Q: How does a small protein grip a surface where greasy leucine and methionine side chains lie among charged groups that prefer water? The target is a gammaproteobacterial signal transduction protein with CBS domains.

Target sequence: MESIKVADYMHRKIVTLSPKMTLTGALKVLLDNQLTGAPVVDAHGMLAGFISEQDMIKRLLSASYHNSEFSYVSDLMRTEVLTVAPDDSVVEIAQMMAQQKPKIYPVCLDDRVVGIIDRHDIMRAIYNHLSKNHNVI

Starting minibinder: SSFYRELLKKYNLGLTEEEKKEVVELLEKYKDYFTKEEADEFFKRFYEHMIEIGYTEENREFYARNFMRNLKDFIDKMIEKKEAQ

The two are predicted to dock like this:
């Protein structure tokens, strides 16, 4: 069975954040787009980090007990980012998602962000494969 | 054993012995571009994220691949930082 590729199901129109964006601005972007997280990219489109609603809640709660001022995305973002590649197998990523927290993955070619893929995209890829092959043939 | 071997013991990343050898060789090759403290912080941050997300042995290869990518990115950034000074 030929591998189903991330590149065939990833979203190329990416909601991204900037390192210089305020936390409040980043939160508005996530809420307006109904996203639980987004990649942070620099002015050249290179991956700089990732920030999620879960990370924001943890950081905001910590800041409110020790320091109540809002920060920039660059102060809160995770720089050690887990990514996938366009040529990665959707089946392998599906197996991974079944065994850990649901996640949005930046799709990177080297350090350039070229897309985003989430669990819904993975399920769509699996559905399309099953529908074409009747999964018994 | 080397400092970097000790980091690999301190932060169990699920790497094979061959992968650990590659990591040590890469860090030793570029050791003049970063401090021991910077390397320790990088290992710690990746390890803590790996555990937070829910590392399992079935996902070992995904985490190993991502560790290597993030390690190379760390090294590249340290080279850029030092050469800009």

A: Mainly through its third and fourth helices, which lie across target loops. All structures and outcomes here are computed, and none has been checked by experiment. Each variant is compared with the parent, the best design so far. Substituted residues are the binder's, and the partners they touch are the target's.

Q: In helix 3, Arg45 forms a salt bridge with target Glu80, and Glu52 with Lys58 and Arg78. Gain, loss or no change from p.Arg45Asn + p.Glu52His?

A: A predicted loss. No reliable binding arrangement emerges, perhaps because both charges are removed together.

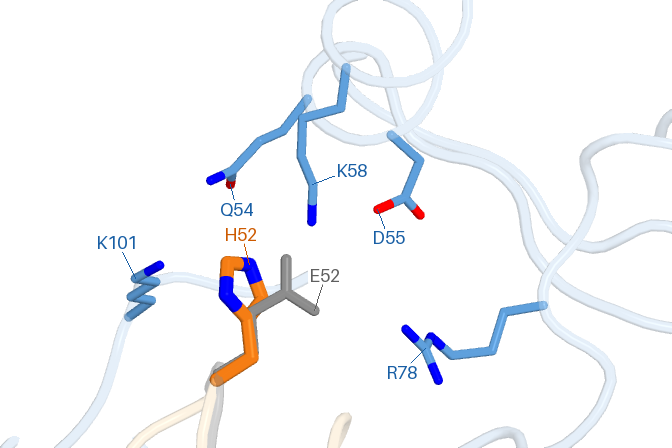
The p.Glu52His substitution overlaid on the parent's pose, with the old side chain gray, the new one orange, and target Asp55, Lys58, Arg78 and Lys101 blue. Dashes in these pictures mark polar contacts in a single prediction; the discussion ignores those that don't recur across predictions.

Q: Phe42 and Phe46 rest against target Glu80, and Phe46 and Ile53 against Leu82. Is p.Phe42Arg + p.Phe46Arg + p.Ile53Lys likely to make the binder stickier?

A: No, likely less sticky. Its placement is uncertain, but three positive charges probably make a poor replacement for this nonpolar face.

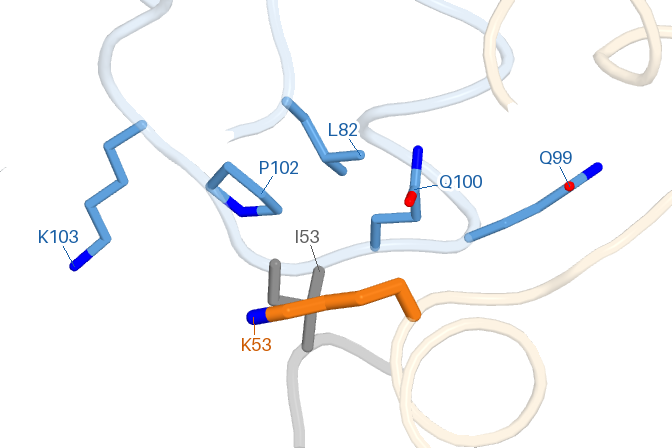
The p.Ile53Lys site with target Leu82, Gln100 and Lys103.

Q: His49 hydrogen-bonds to target Arg78 and touches Leu82, while Asp76 in helix 4 has no steady partner. Should I expect p.His49Leu + p.Asp76Arg to leave binding intact, or change it?

A: Expect a large change for the better, making this the parent. Leu49 lies against Glu80 and Leu82, and binder Tyr63 gains packing with Gln100. Arg76 has no steady partner either. Leucine plausibly suits the nonpolar patch, though neither substitution is tested alone.

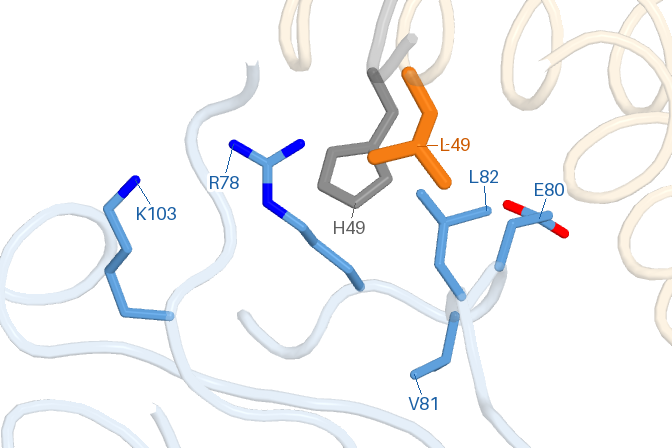
The p.His49Leu site with target Arg78, Glu80 and Leu82.

Q: Ile53, Phe62 and Asn66 all touch target Leu82. Phe62 also meets Met96 and Tyr105, and Asn66 hydrogen-bonds to the Thr83 backbone. Gain, loss or no change from p.Ile53Thr + p.Phe62Ile + p.Asn66Phe?

A: A large predicted loss, with no dependable structure for the complex. Phenylalanine cannot make asparagine's hydrogen bond, and isoleucine may cover less than the ring it replaces.

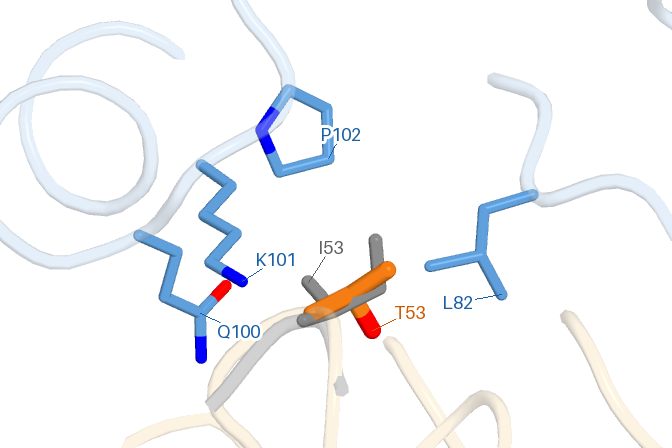
The p.Ile53Thr substitution overlaid on the parent's pose, near target Leu82, Gln100 and Pro102.

Q: Phe42 touches target Glu80, loop residue Asn59 touches Met96, and Arg69 bonds with Val81, Thr83 and Asp111. Is p.Phe42Lys + p.Asn59Tyr + p.Arg69Trp likely to be stickier?

A: No, likely far less sticky. Tyr59 spreads over Gln95, Met96 and Gln99, and Trp69 reaches Leu47, Cys108 and Asp111. Lys42 pairs with Glu80 while binder Arg45 loses that salt bridge, so the new contacts may simply displace better ones.

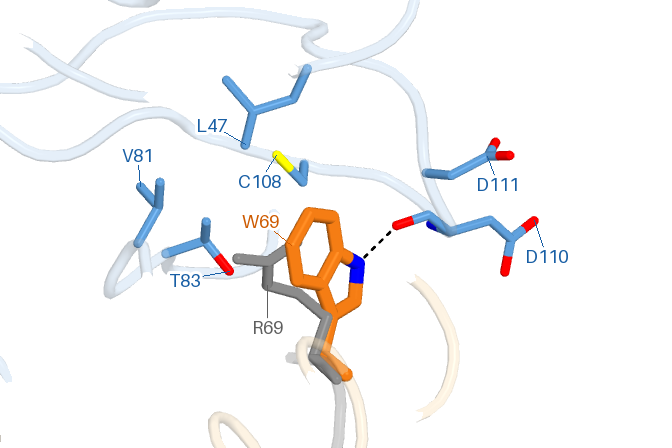
The p.Arg69Trp site with target Leu47, Cys108 and Asp111.

Q: Glu58 hydrogen-bonds to target Gln99 and Tyr63 to Gln100, while Phe62 and Tyr63 cover Leu82. Should p.Glu58Asp + p.Phe62Leu + p.Tyr63Asp leave binding intact, or change it?

A: Change it, much for the worse, in the prediction. Neither aspartate holds a contact, and Leu62 keeps only Met96. Taking both rings off Leu82 is the likely cost.

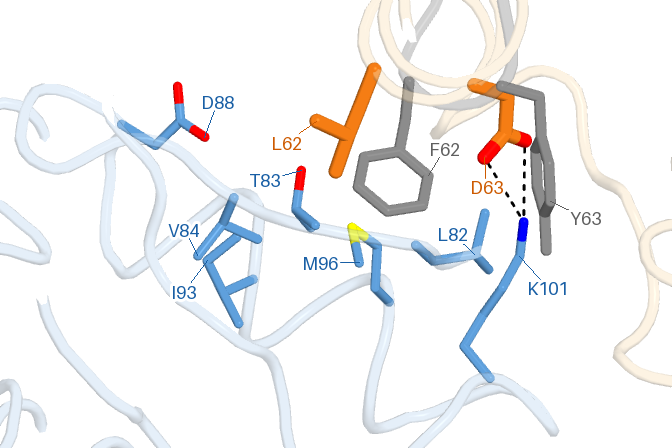
The p.Phe62Leu + p.Tyr63Asp sites with target Leu82 and Met96.

Q: In the binder's loops, Leu15 has no stable contact and Tyr55 grazes Gln100. Asn70 touches Glu80 and hydrogen-bonds to the Val81 backbone. Gain, loss or no change from p.Leu15Phe + p.Tyr55Phe + p.Asn70Ser?

A: A large computed loss, and the binder cannot be placed with confidence. Serine may be too short for the backbone bond, though the loop substitutions could also matter.

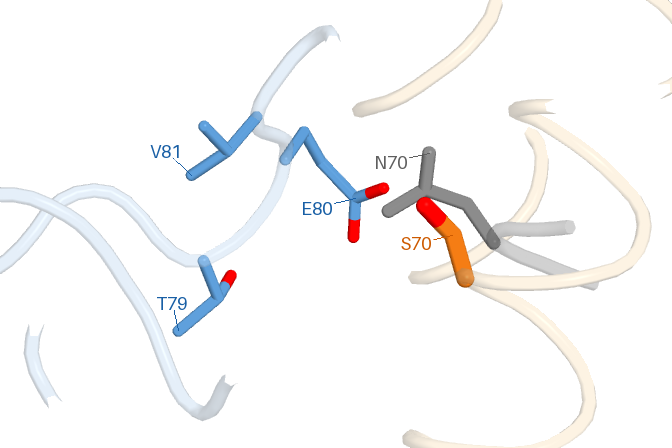
The p.Asn70Ser site with target Thr79, Glu80 and Val81.

Q: Arg45 pairs with target Glu80, while Ile53 touches Leu82, Gln100 and Pro102 and shares a backbone bond with Lys101. Is p.Arg45Leu + p.Ile53His likely to make the binder stickier?

A: No, likely much less sticky. Leu45 touches Glu80 but cannot balance its charge, and His53 sits against Leu82 and Lys103. Binder Phe46, Glu58 and Tyr63 each lose a contact, suggesting a wider disturbance.

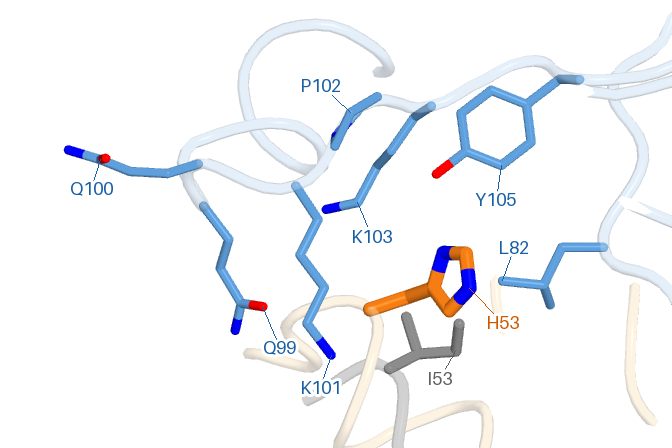
The p.Ile53His site with target Leu82, Lys101 and Lys103.

Q: Phe46 covers target Glu80 and Leu82, Ile53 sits as before, and Lys77 skims Ala48 and Thr79. Should I expect p.Phe46Trp + p.Ile53Ser + p.Lys77Arg to preserve binding, or change it?

A: Expect a change for the better, and all three carry forward. Trp46 keeps the same partners, Ser53 gives up packing but retains a backbone bond to Lys101, and Arg77 lies on Thr79 and pairs with Glu80. That salt bridge may outweigh several lost contacts, although its effect is not isolated.

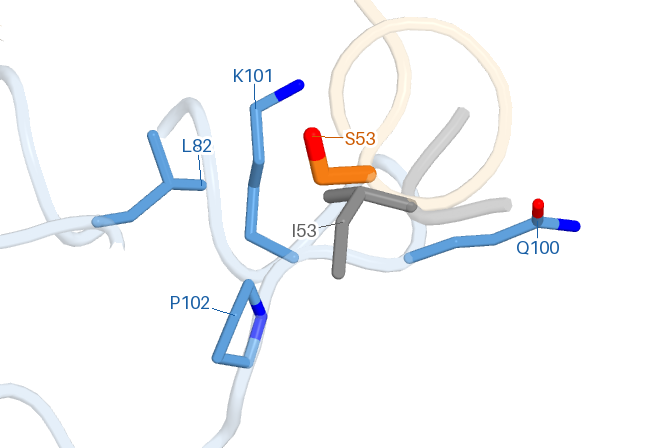
The p.Ile53Ser site with target Leu82, Lys101 and Pro102.

Q: Loop residue Gly54 makes a backbone bond to target Lys101, and Arg69 still engages Val81, Thr83 and Asp111. Gain, loss or no change from p.Gly54Glu + p.Arg69Leu?

A: Essentially no predicted change, so the parent stays. Glu54 only brushes Gln99 through Lys101, and Leu69 hardly reaches Thr83. Those lost bonds appear dispensable here.

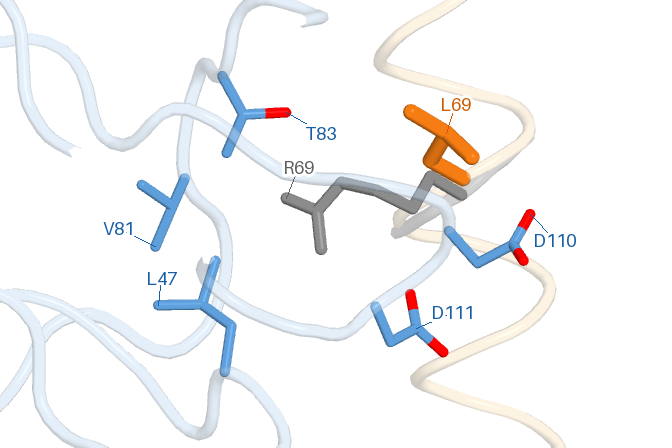
The p.Arg69Leu site with target Val81, Thr83 and Asp111.

Q: Asp73 in helix 4 lightly touches target Leu47 and Thr79. Is p.Asp73Arg likely to make the binder stickier?

A: Yes, likely stickier, and it becomes the parent. Arg73 lies against Leu47 and forms a salt bridge with Asp111. Binder Arg76 now reaches Met46 and the Leu47 backbone, while binder Arg65 and Arg69 change partners. A long, positive side chain probably suits this acidic neighbor better than another acid does.

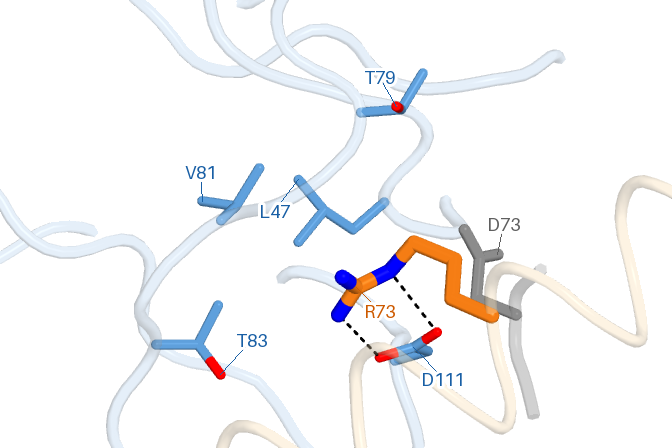
The p.Asp73Arg site with target Leu47, Thr79 and Asp111.

Q: Ser53 now rests on target Pro102, and Asn70 still holds the Val81 backbone. Should p.Ser53Asn + p.Asn70Ser leave binding intact, or change it?

A: The predicted change is for the worse. Asn53 touches Leu82, Ser70 hydrogen-bonds to Glu80, and binder Arg76 loses its Leu47 bond. Serine's new bond seems a poor exchange for the one to Val81.

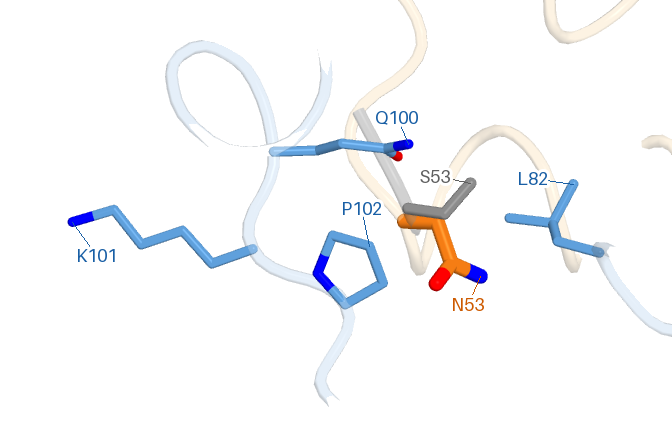
The p.Ser53Asn site with target Leu82 and Pro102.

Q: Phe42 touches target Glu80, Arg69 bonds to the Thr83 backbone, and Arg73 meets Leu47 and Asp111. Gain, loss or no change from p.Phe42Val + p.Arg69Tyr + p.Arg73Lys?

A: A large predicted loss. Val42 scarcely reaches Glu80, Tyr69 leans on Asp111, and Lys73 turns to the Thr79 backbone. Salt bridges vanish at binder positions 73, 76 and 77, which may explain the drop.

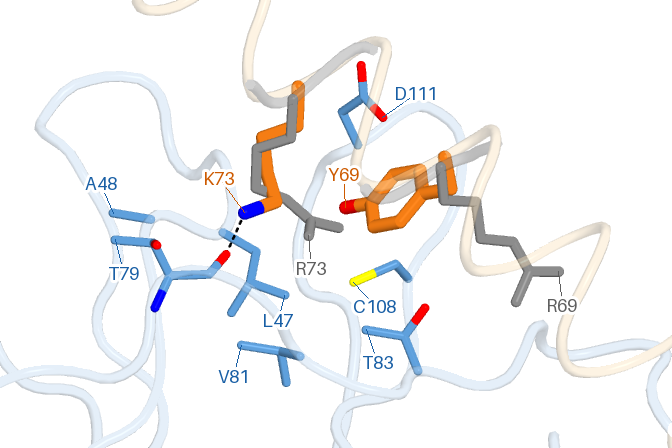
The p.Arg69Tyr + p.Arg73Lys sites with target Leu47, Thr79 and Asp111.

Q: Leu49 covers target Glu80 and Leu82, and Arg65 pairs with Glu92. Is p.Leu49Phe + p.Arg65Trp likely to be stickier?

A: No, likely less sticky. Phe49 adds Arg78 and Val81, and Trp65 trades the salt bridge for contact with Val84. Binder Phe42 and Trp46 each lose packing, so the larger ring at 49 may crowd its neighbors.

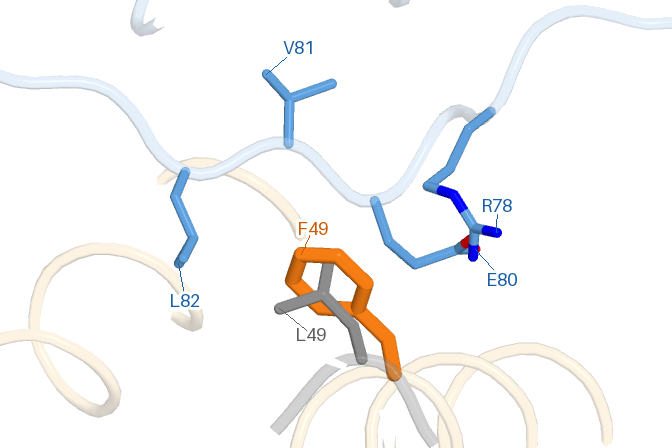
The p.Leu49Phe site with target Arg78, Glu80, Val81 and Leu82.

Q: Given Arg69's bond to the target's Thr83 backbone, should I expect p.Arg69His to leave binding intact, or change it?

A: Expect it to stay intact, and the parent is kept. His69 just grazes Asp111, and binder Arg65 picks up Asp88. The arginine at 69 apparently adds little in this parent.

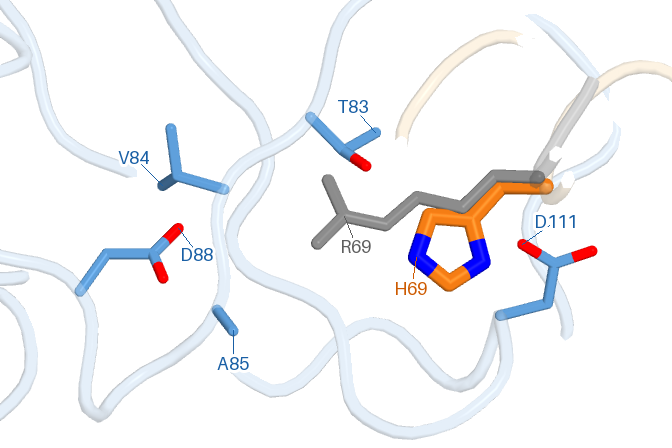
The p.Arg69His site with target Thr83, Asp88 and Asp111.

Q: Trp46 lies over target Glu80 and Leu82, and loop residue Thr56 brushes Gln99. Gain, loss or no change from p.Trp46Tyr + p.Thr56His?

A: No appreciable change is predicted, and neither carries forward. Both keep the same partners, suggesting that another aromatic ring can serve at 46.

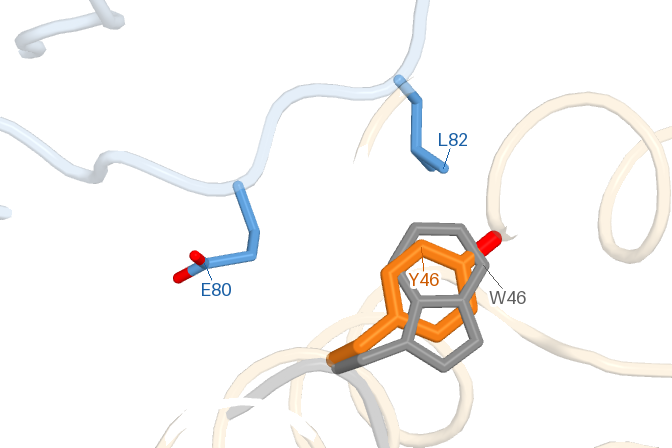
The p.Trp46Tyr site with target Glu80 and Leu82.

Q: Glu22 in helix 2 has no lasting target contact, Trp46 covers Glu80 and Leu82, and Ser53 touches Pro102. Is p.Glu22Lys + p.Trp46Phe + p.Ser53Asn likely to be stickier?

A: No, likely unchanged, so the parent stands. Lys22 finds no partner, Phe46 keeps Leu82, and Asn53 touches Leu82 and Pro102. Tolerance of Asn53 here points to Ser70 as the probable liability in their earlier pairing.

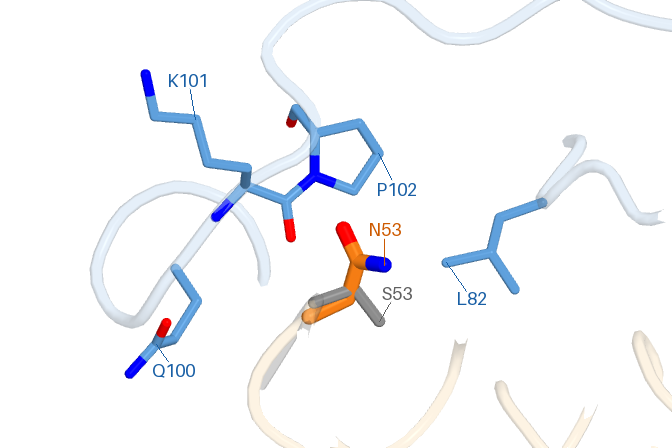
The p.Ser53Asn site with target Leu82, Gln100 and Pro102.

Q: Which design ranks best overall?

A: The one carrying p.Phe46Trp + p.His49Leu + p.Ile53Ser + p.Asp73Arg + p.Asp76Arg + p.Lys77Arg. It is predicted to bind far better than the start, with a confidently modelled interface.

Its sequence: SSFYRELLKKYNLGLTEEEKKEVVELLEKYKDYFTKEEADEFFKRWYELMIESGYTEENREFYARNFMRNLKRFIRRMIEKKEAQ

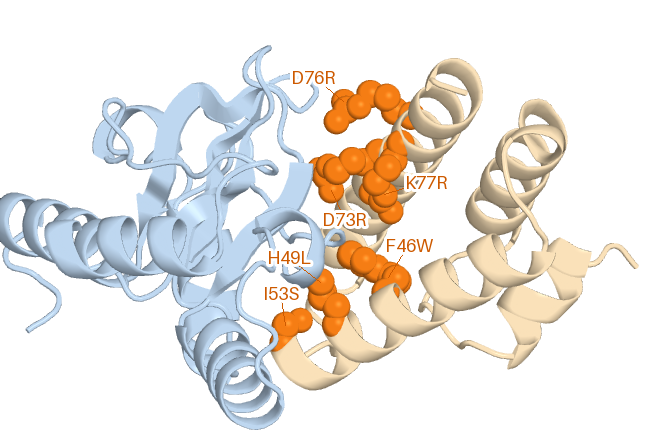
The whole final complex, with the target pale blue, the binder pale orange, and side chains that differ from the start as orange spheres.

Q: What does this target want from a binder?

A: The predictions favor a largely nonpolar cover over target Leu82: an aromatic at binder position 46, leucine at 49, and rings at 62 and 63, with Phe62 also reaching Met96 and Tyr105. Beside it, they favor asparagines at 66 and 70 bonding to the target backbone. Around the edge, they favor arginines at 45 and 77 for target Glu80, and at 73 and 76 for Asp111 and Leu47. Only Arg73's benefit is shown by a single substitution.

Binder position 53 accepts serine or asparagine, and 69 accepts leucine or histidine. The combined variants argue against charging the nonpolar face, removing the rings at 42, 62 and 63, shortening Asn70, or introducing large aromatics at 49, 65, 66 or 69, even where they add contacts.